# Side-chain replacements in a minibinder against UPF0251 protein DGR79_02240

A tryptophan in a loop near the C terminus marked one edge of the site on the target, UPF0251 protein DGR79_02240 from Bacillota. The rest of the site spanned helices, strands and loops, and was addressed by a 63-residue minibinder. Nothing was measured: every structure and outcome here is a computational prediction.

Target sequence, possibly one domain of the protein: MPRPRKPRFVEFLPHVTYFKPAGVPMAALDEVRLGVDELEALRLKDLEGLDQEECARRMNLAQSTFQRLLAGAREKLTRGIVEGKAIRIEGGDYRFVARTFFCPECGSRWRREAPPPAEPPETCPACGNPDIAPHWRGGRRHGRRGR

Starting binder: MPLLPADEVVRIFARIIREALGRLAGDPDSPVEIDFEFLENTRRGPRRRRVRILVPVRNPDRQ

The two are predicted to dock like this:
Amino acid sequence: MPRPRKPRFVEFLPHVTYFKPAGVPMAALDEVRLGVDELEALRLKDLEGLDQEECARRMNLAQSTFQRLLAGAREKLTRGIVEGKAIRIEGGDYRFVARTFFCPECGSRWRREAPPPAEPPETCPACGNPDIAPHWRGGRRHGRRGR
Amino acid sequence: MPLLPADEVVRIFARIIREALGRLAGDPDSPVEIDFEFLENTRRGPRRRRVRILVPVRNPDRQ
């Protein structure tokens, strides 16, 4: 009887489909595929700077699994770059979970733990506005003068 | 669905590149230049963008 593996949670999807040496067509390059789960590991550890325990928890992984995922992603990316390969960002084994939100009405930002409920869409917890957006996508801010 | 902006992907890659290549000994006045191209999906359609990453190499011997 099969036992489903725990899904790897990813909070954002990439805006970019490839990253490659300039001036060389993709068809002329060897490729390295970086999965969306691999990119998320890099994002959490190497961009956000979270410790390994927190990264693993956010991705719904055991710490040892996260460490192997991260180490593999770093090595794959480094080798692809130094060997002049294209890096195609696609695939991977993941489940999207929206966690960070922004309200354009009142400017509130918040995180939500755990996967979203099956229904209905969330509203801003401060003002009730149903037109909320993930932080990176809807990151229009009121101008804060003097900062 | 929230998308990771292209600039954030570039930051991730630049950090990895600088960490991997920044340990190389060499002339700090001649940094390694890595010139990349990527396709960003925008509301107006795909947009090709370029980024140049400069990786200073360390002088092996100066404090």

The binder's N-terminal loop ran along target F12 to H15 and reached W136. Its first helix lay across a largely nonpolar surface that included target F19, L42, L47 and L77, and its first strand made backbone hydrogen bonds along the target between H15 and A22. Each design was made from, and compared with, the best so far, called the incumbent.

## Design 1: A20T

With A20T in the binder's first helix, binding was likely on par with the incumbent, the starting design. Alanine had rested against target T78, and threonine kept that contact while adding a hydrogen bond to it. A hydroxyl gives up water to form such a bond, which may explain the lack of gain. Alanine stayed.

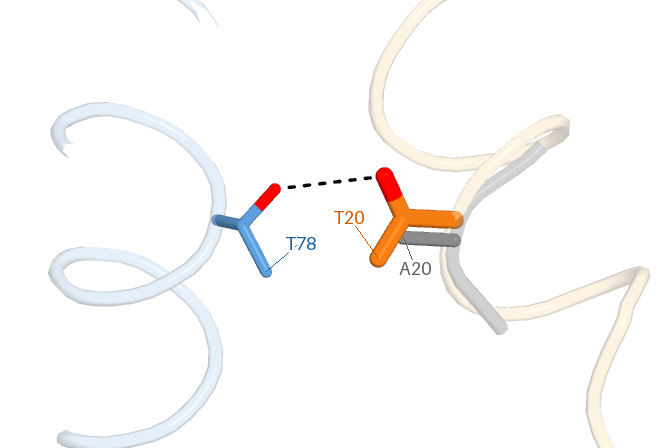
Binder A20T beside target T78, with the old side chain gray, the new one orange and the target's residues blue. Each close-up shows one of several predicted models, with close polar atoms joined by dashes; the text follows the consensus of the predictions, so the two can differ.

## Design 2: L4V

The predicted change in binding for L4V was a decrease. In the binder's N-terminal loop, L4 had made backbone hydrogen bonds with target L13 and H15 and leaned its side chain on R43. The variant could not be placed reliably on the target. Valine is shorter and branches close to the backbone, so it may have fitted this space poorly. Leucine was kept.

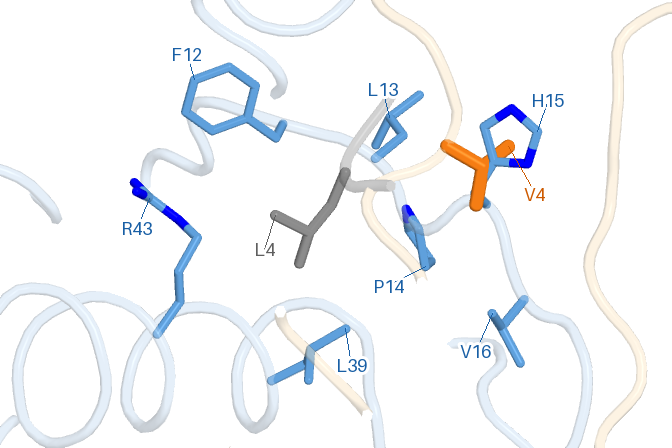
L4V laid onto the earlier design's pose, with target F12 to V16, L39 and R43.

## Design 3: F38Q

The binder carrying F38Q was predicted to underperform the incumbent. From the first strand, F38 had covered target V16 and F19, whereas the glutamine variant had no dependable pose. A polar amide was probably a poor cover for these nonpolar side chains, and the replacement was dropped.

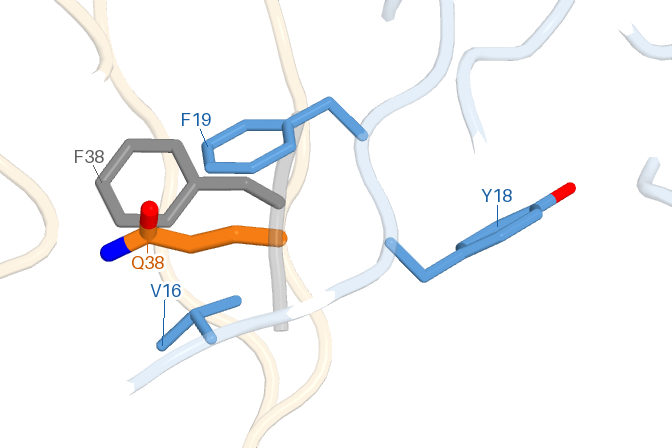
F38Q with target V16, Y18 and F19.

## Design 4: E8Q

With E8Q swapped in, the binder was expected to bind much like the incumbent. E8, early in the first helix, had touched target L47 and W136. Glutamine kept only L47, while binder E40 gained a hydrogen bond to target H15. The negative charge appeared dispensable, but removing it brought no advantage, so E8 remained.

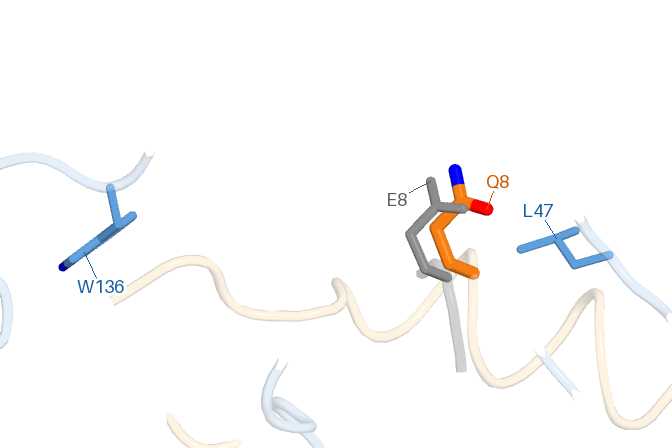
E8Q with target L47 and W136.

## Design 5: N41H

N41H, at the end of the binder's first strand, likely left binding level with the incumbent. Histidine preserved asparagine's backbone hydrogen bonding to target H15, and it also lay against and hydrogen-bonded to T17. Binder L4 picked up target W136. These additions did not translate into an improvement, and N41 stayed.

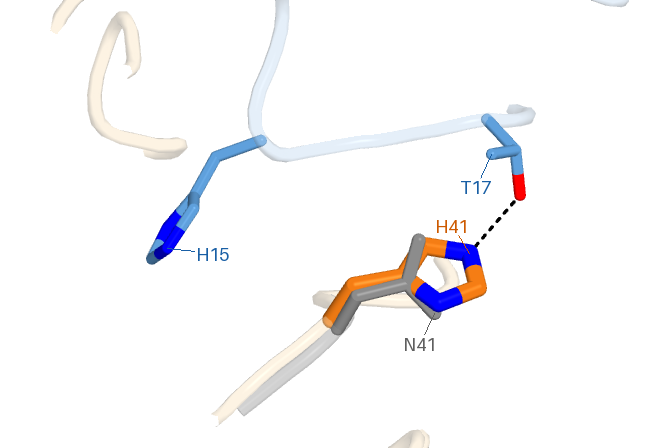
N41H with target H15 and T17.

## Design 6: L4F and E37S

For L4F with E37S, the computed change in binding was a large decrease. Binder L4 had held the loop against target L13, H15 and R43. On the first strand, E37 had paired with the backbone of target K20, formed a salt bridge to its side chain and touched A22. No trustworthy pose emerged. The ring may have crowded the loop, and serine cannot form a salt bridge, but the effects could not be separated. Neither replacement was kept.

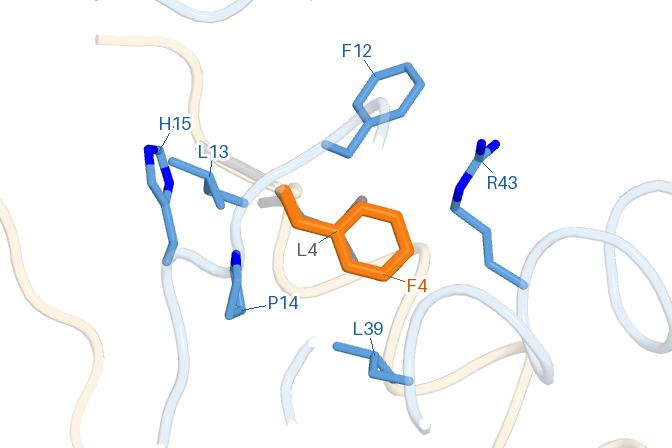
L4F with target F12 to H15, L39 and R43.

## Design 7: E37L

Carrying E37L alone, the binder was predicted to fall short of the incumbent, and its placement became uncertain. Leucine can still make backbone hydrogen bonds, but it has no charge to offer target K20. This suggested that the salt bridge helped hold the strand in place, so glutamate was retained.

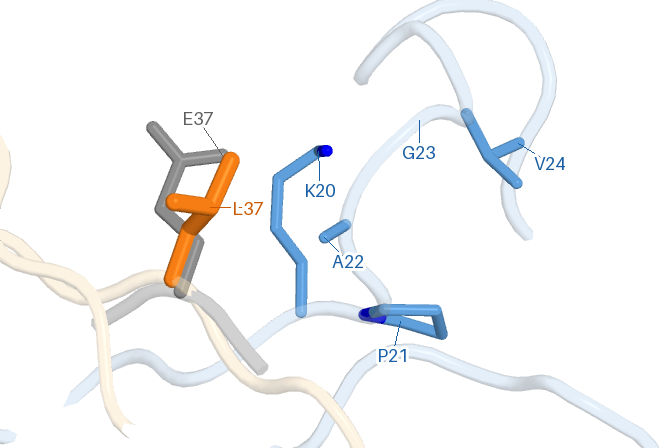
E37L with target K20 to V24.

## Design 8: F13Y and L39F

Swapping in F13Y and L39F gave a weaker predicted binder. From the first helix, F13 had sat among target F19, L34, L77, I87 and I89. Binder L39, on the first strand, had paired with the backbone of target T17 and touched Y18. The variant had no reliable pose. A hydroxyl in the nonpolar pocket or extra bulk on the strand could have been responsible, and both were discarded.

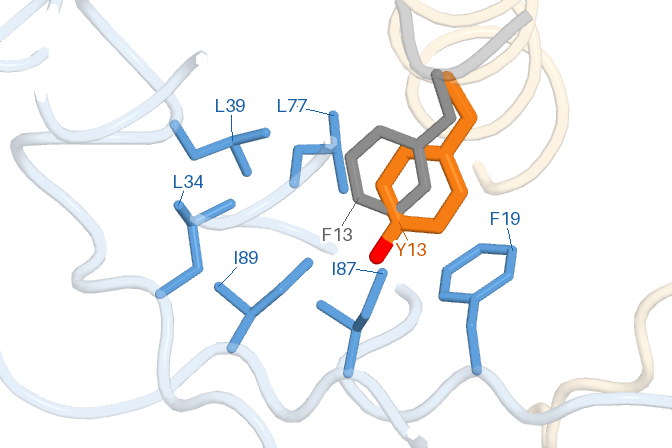
F13Y with target F19, L34, L39, L77, I87 and I89.

## Design 9: L4Q

L4Q likely made a far poorer binder than the incumbent. Leucine's contacts with target L13, H15 and R43 gave way to an uncertain pose. Glutamine has enough length but ends in a polar group. Together with the valine result, this suggested that the position needed both leucine's shape and its nonpolar character. L4 stayed.

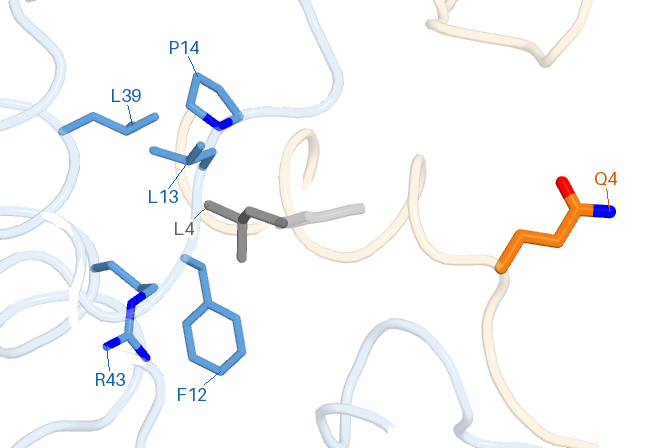
L4Q laid onto the earlier design's pose, with target F12, L13, P14, L39 and R43.

## Design 10: V9L

The predicted change in binding for V9L was a large increase. Valine, in the binder's first helix, had reached only target V16, while leucine extended to P14, F19 and L39 as well. Binder F36 gained target I87 and binder E40 gained V16, although binder F13 lost target L34 and binder L39 lost Y18.

The longer side chain probably filled a nonpolar hollow that valine had left partly empty, and leucine also suits a helix better. This design became the incumbent, and V9L was carried forward.

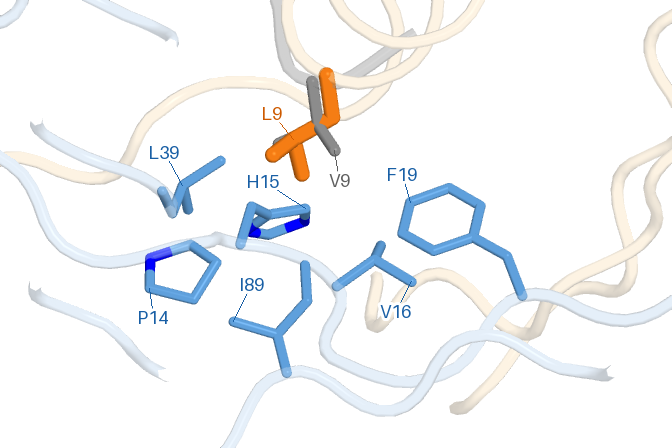
V9L with target P14, H15, V16, F19, L39 and I89.

## Design 11: P2H and A20Y

The binder carrying P2H and A20Y was predicted to underperform the new incumbent by a wide margin. In the N-terminal loop, P2 had lain against target F12, F96 and W136. Histidine kept F96 and the backbone bond to L13, but traded F12 and W136 for P134 and H135, and binder M1 lost target F96. On the helix, Y20 added target V82 to alanine's contact with T78. A loosened N terminus was a plausible cause, though the tyrosine could have contributed. Both replacements were dropped.

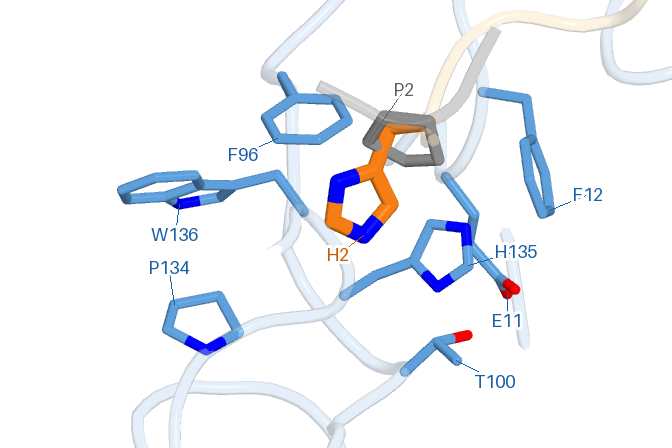
P2H with target E11, F12, F96, T100, P134, H135 and W136.

## Design 12: P2H and L3H

With P2H and L3H swapped in, the binder ended up much weaker in the prediction. H2 again lost target F12 and W136 while reaching P134, and H3 kept leucine's contacts with L13 and H15. Binder M1 came away from target L13 and F96, and binder E19 moved close to the like-charged target D46.

Both designs containing P2H disturbed M1, hinting that proline's rigid ring organized the N terminus against the aromatic residues. P2H was never tested alone, however. The incumbent stood.

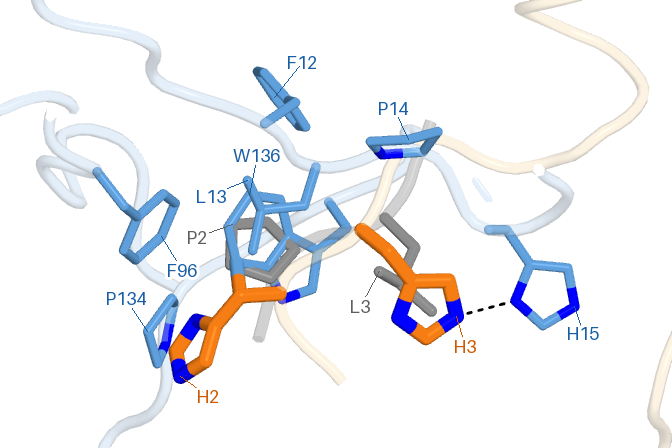
P2H and L3H with target F12 to H15, F96, P134 and W136.

## Design 13: F13M

F13M in the binder likely weakened binding greatly. In the incumbent, the F13 ring sat against target F19, L77 and I87, but the methionine variant could not be positioned with confidence. Methionine is nonpolar too, so the pocket seemed to need more than that, perhaps the breadth and rigidity of a ring. F13 was kept.

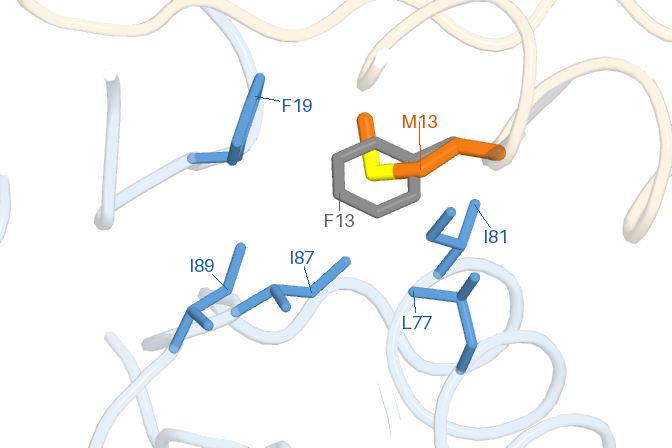
F13M with target F19, L77, I81, I87 and I89.

## Design 14: F13Y

For F13Y on its own, the computed change in binding was a large decrease, again without a dependable pose. Tyrosine keeps the ring that had met target F19, L77 and I87, but its hydroxyl needs room and a hydrogen-bond partner. The pocket probably offered neither, and phenylalanine remained.

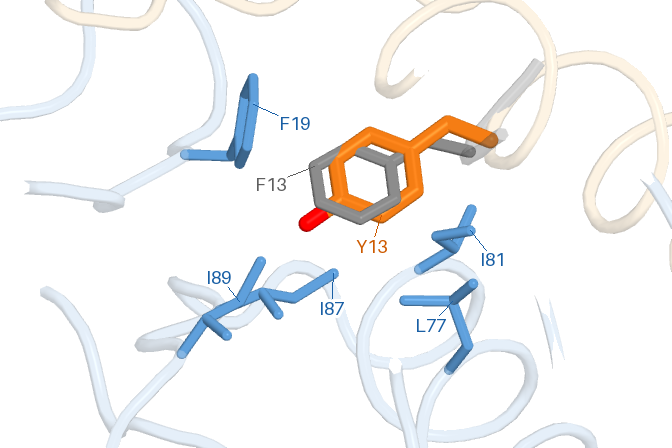
F13Y with target F19, L77, I81, I87 and I89.

## Design 15: L9F

The binder carrying L9F was predicted to fall far below the incumbent. Leucine had nestled among target P14, V16, F19 and L39, and with phenylalanine no reliable placement was found. The hollow apparently had a narrow size range, with valine too small and a rigid ring too large. L9 stayed.

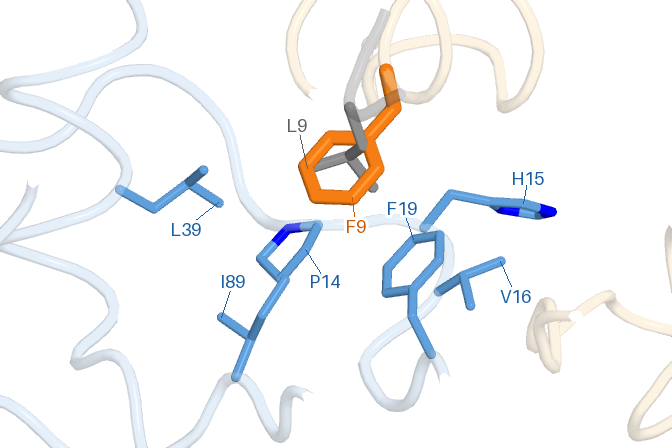
L9F laid onto the earlier design's pose, with target P14, H15, V16, F19, L39 and I89.

## Design 16: I16R and F38L

Swapping in I16R and F38L left a far weaker predicted binder. On the helix, arginine kept isoleucine's contacts with target L42 and L77 and formed a salt bridge with D46, but also pressed against the positively charged R74. On the strand, L38 still touched target V16 and F19.

Binder L9 shifted from target P14 and F19 to I89, and binder F13 regained target L34. Binder L4 gained target L39 but lost its backbone bond to H15. Charge repulsion, the smaller side chain at 38, or both may have unsettled the core. Neither replacement was kept.

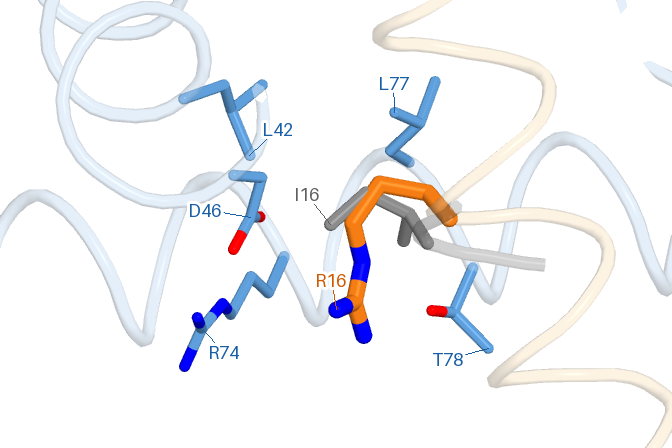
I16R with target L42, D46, R74, L77 and T78.

## Design 17: F36L and L39V

F36L with L39V, both on the first strand, likely made a better binder than the incumbent. F36 had lain against target F19, K20, I81 and I87, whereas L36 only grazed K20, P21 and A22. Position 39 just brushed target V16 before and after. Farther away, binder L4 and E8 both gained target W136.

The local contacts did not explain the gain. Smaller side chains may have let the binder settle differently, and valine favors strands, but neither replacement could be credited alone. Both were carried forward in the new incumbent.

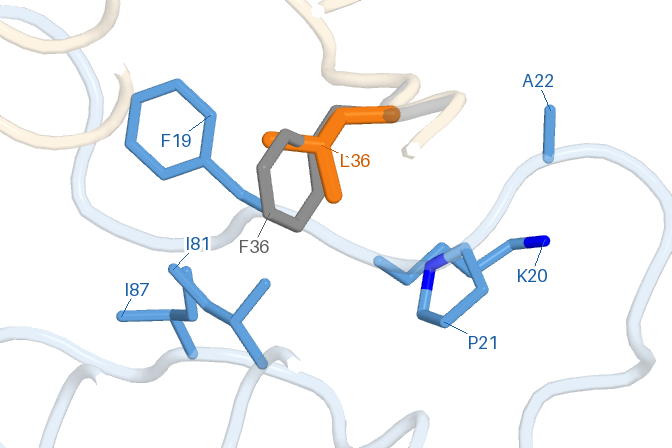
F36L with target F19, K20, P21, A22, I81 and I87.

## Design 18: R58P

The predicted change in binding for R58P was a decrease. In this loop near the binder's C terminus, neither arginine nor proline had a lasting contact with the target, so the interface offered no explanation. Proline may have strained the binder's own backbone. R58 was retained.

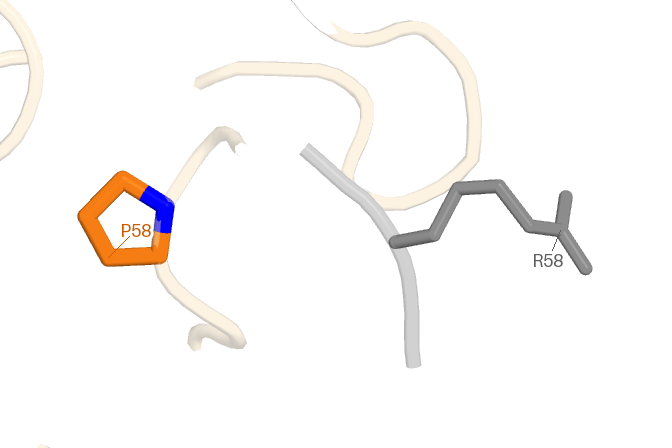
R58P with the old binder laid onto the new pose, and no target residue close enough to be drawn.

## Design 19: D35L

The binder carrying D35L was predicted to match the incumbent. On the first strand, both aspartate and leucine touched target A22 and hydrogen-bonded to it through the backbone. That bond does not involve the side chain, which probably accounted for the tolerance. D35 stayed.

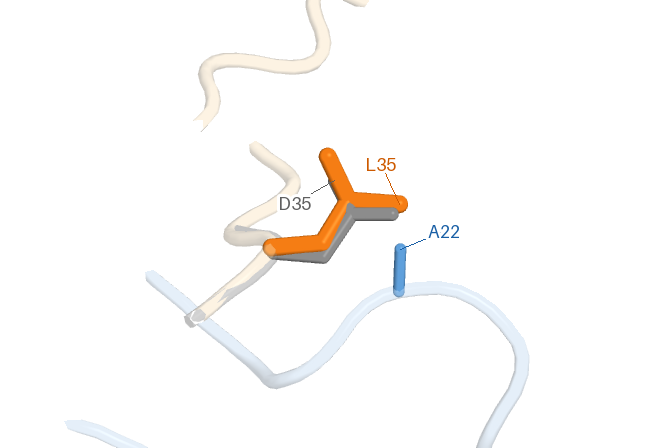
D35L with target A22.

## The final design

The best design overall was design 17, carrying V9L, F36L and L39V. It was predicted to bind far better than the starting binder, with a confidently modelled interface.

Final binder: MPLLPADELVRIFARIIREALGRLAGDPDSPVEIDLEFVENTRRGPRRRRVRILVPVRNPDRQ

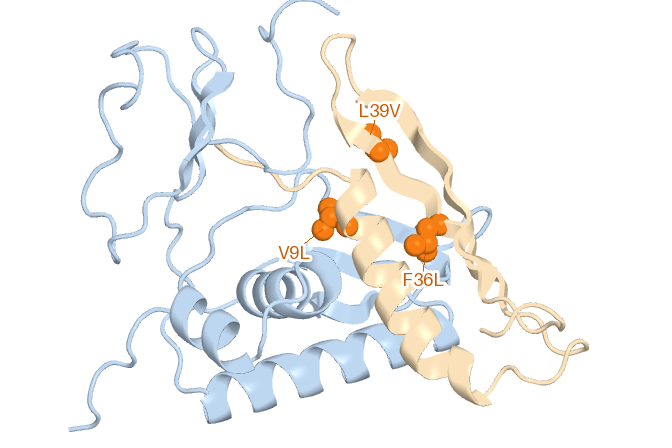
The whole final complex, with the target pale blue, the binder pale orange and the side chains that differ from the start as orange spheres.

## What the predictions favored at this site

The predictions favored a closely fitted nonpolar core. Binder position 9 did best with leucine against target P14, V16, F19 and L39, and position 13 with phenylalanine against F19, L77 and I87. Position 38 preferred phenylalanine to a polar amide over target V16 and F19. A ring at 9, and methionine or tyrosine at 13, were replacements to avoid.

Around that core, the models favored leucine at binder position 4, where the loop paired with target L13 and H15, and glutamate at 37, opposite target K20. Leucine at 36 and valine at 39 were favored as a pair. Proline at 2 and isoleucine at 16 looked worth keeping, although they were changed only alongside other residues, and proline at 58 was disfavored.

Binder positions 8, 20, 35 and 41 each tolerated a replacement without gain. Added hydrogen bonds at the rim did not improve predicted binding, while the largest gain came from a nonpolar side chain sized to its hollow.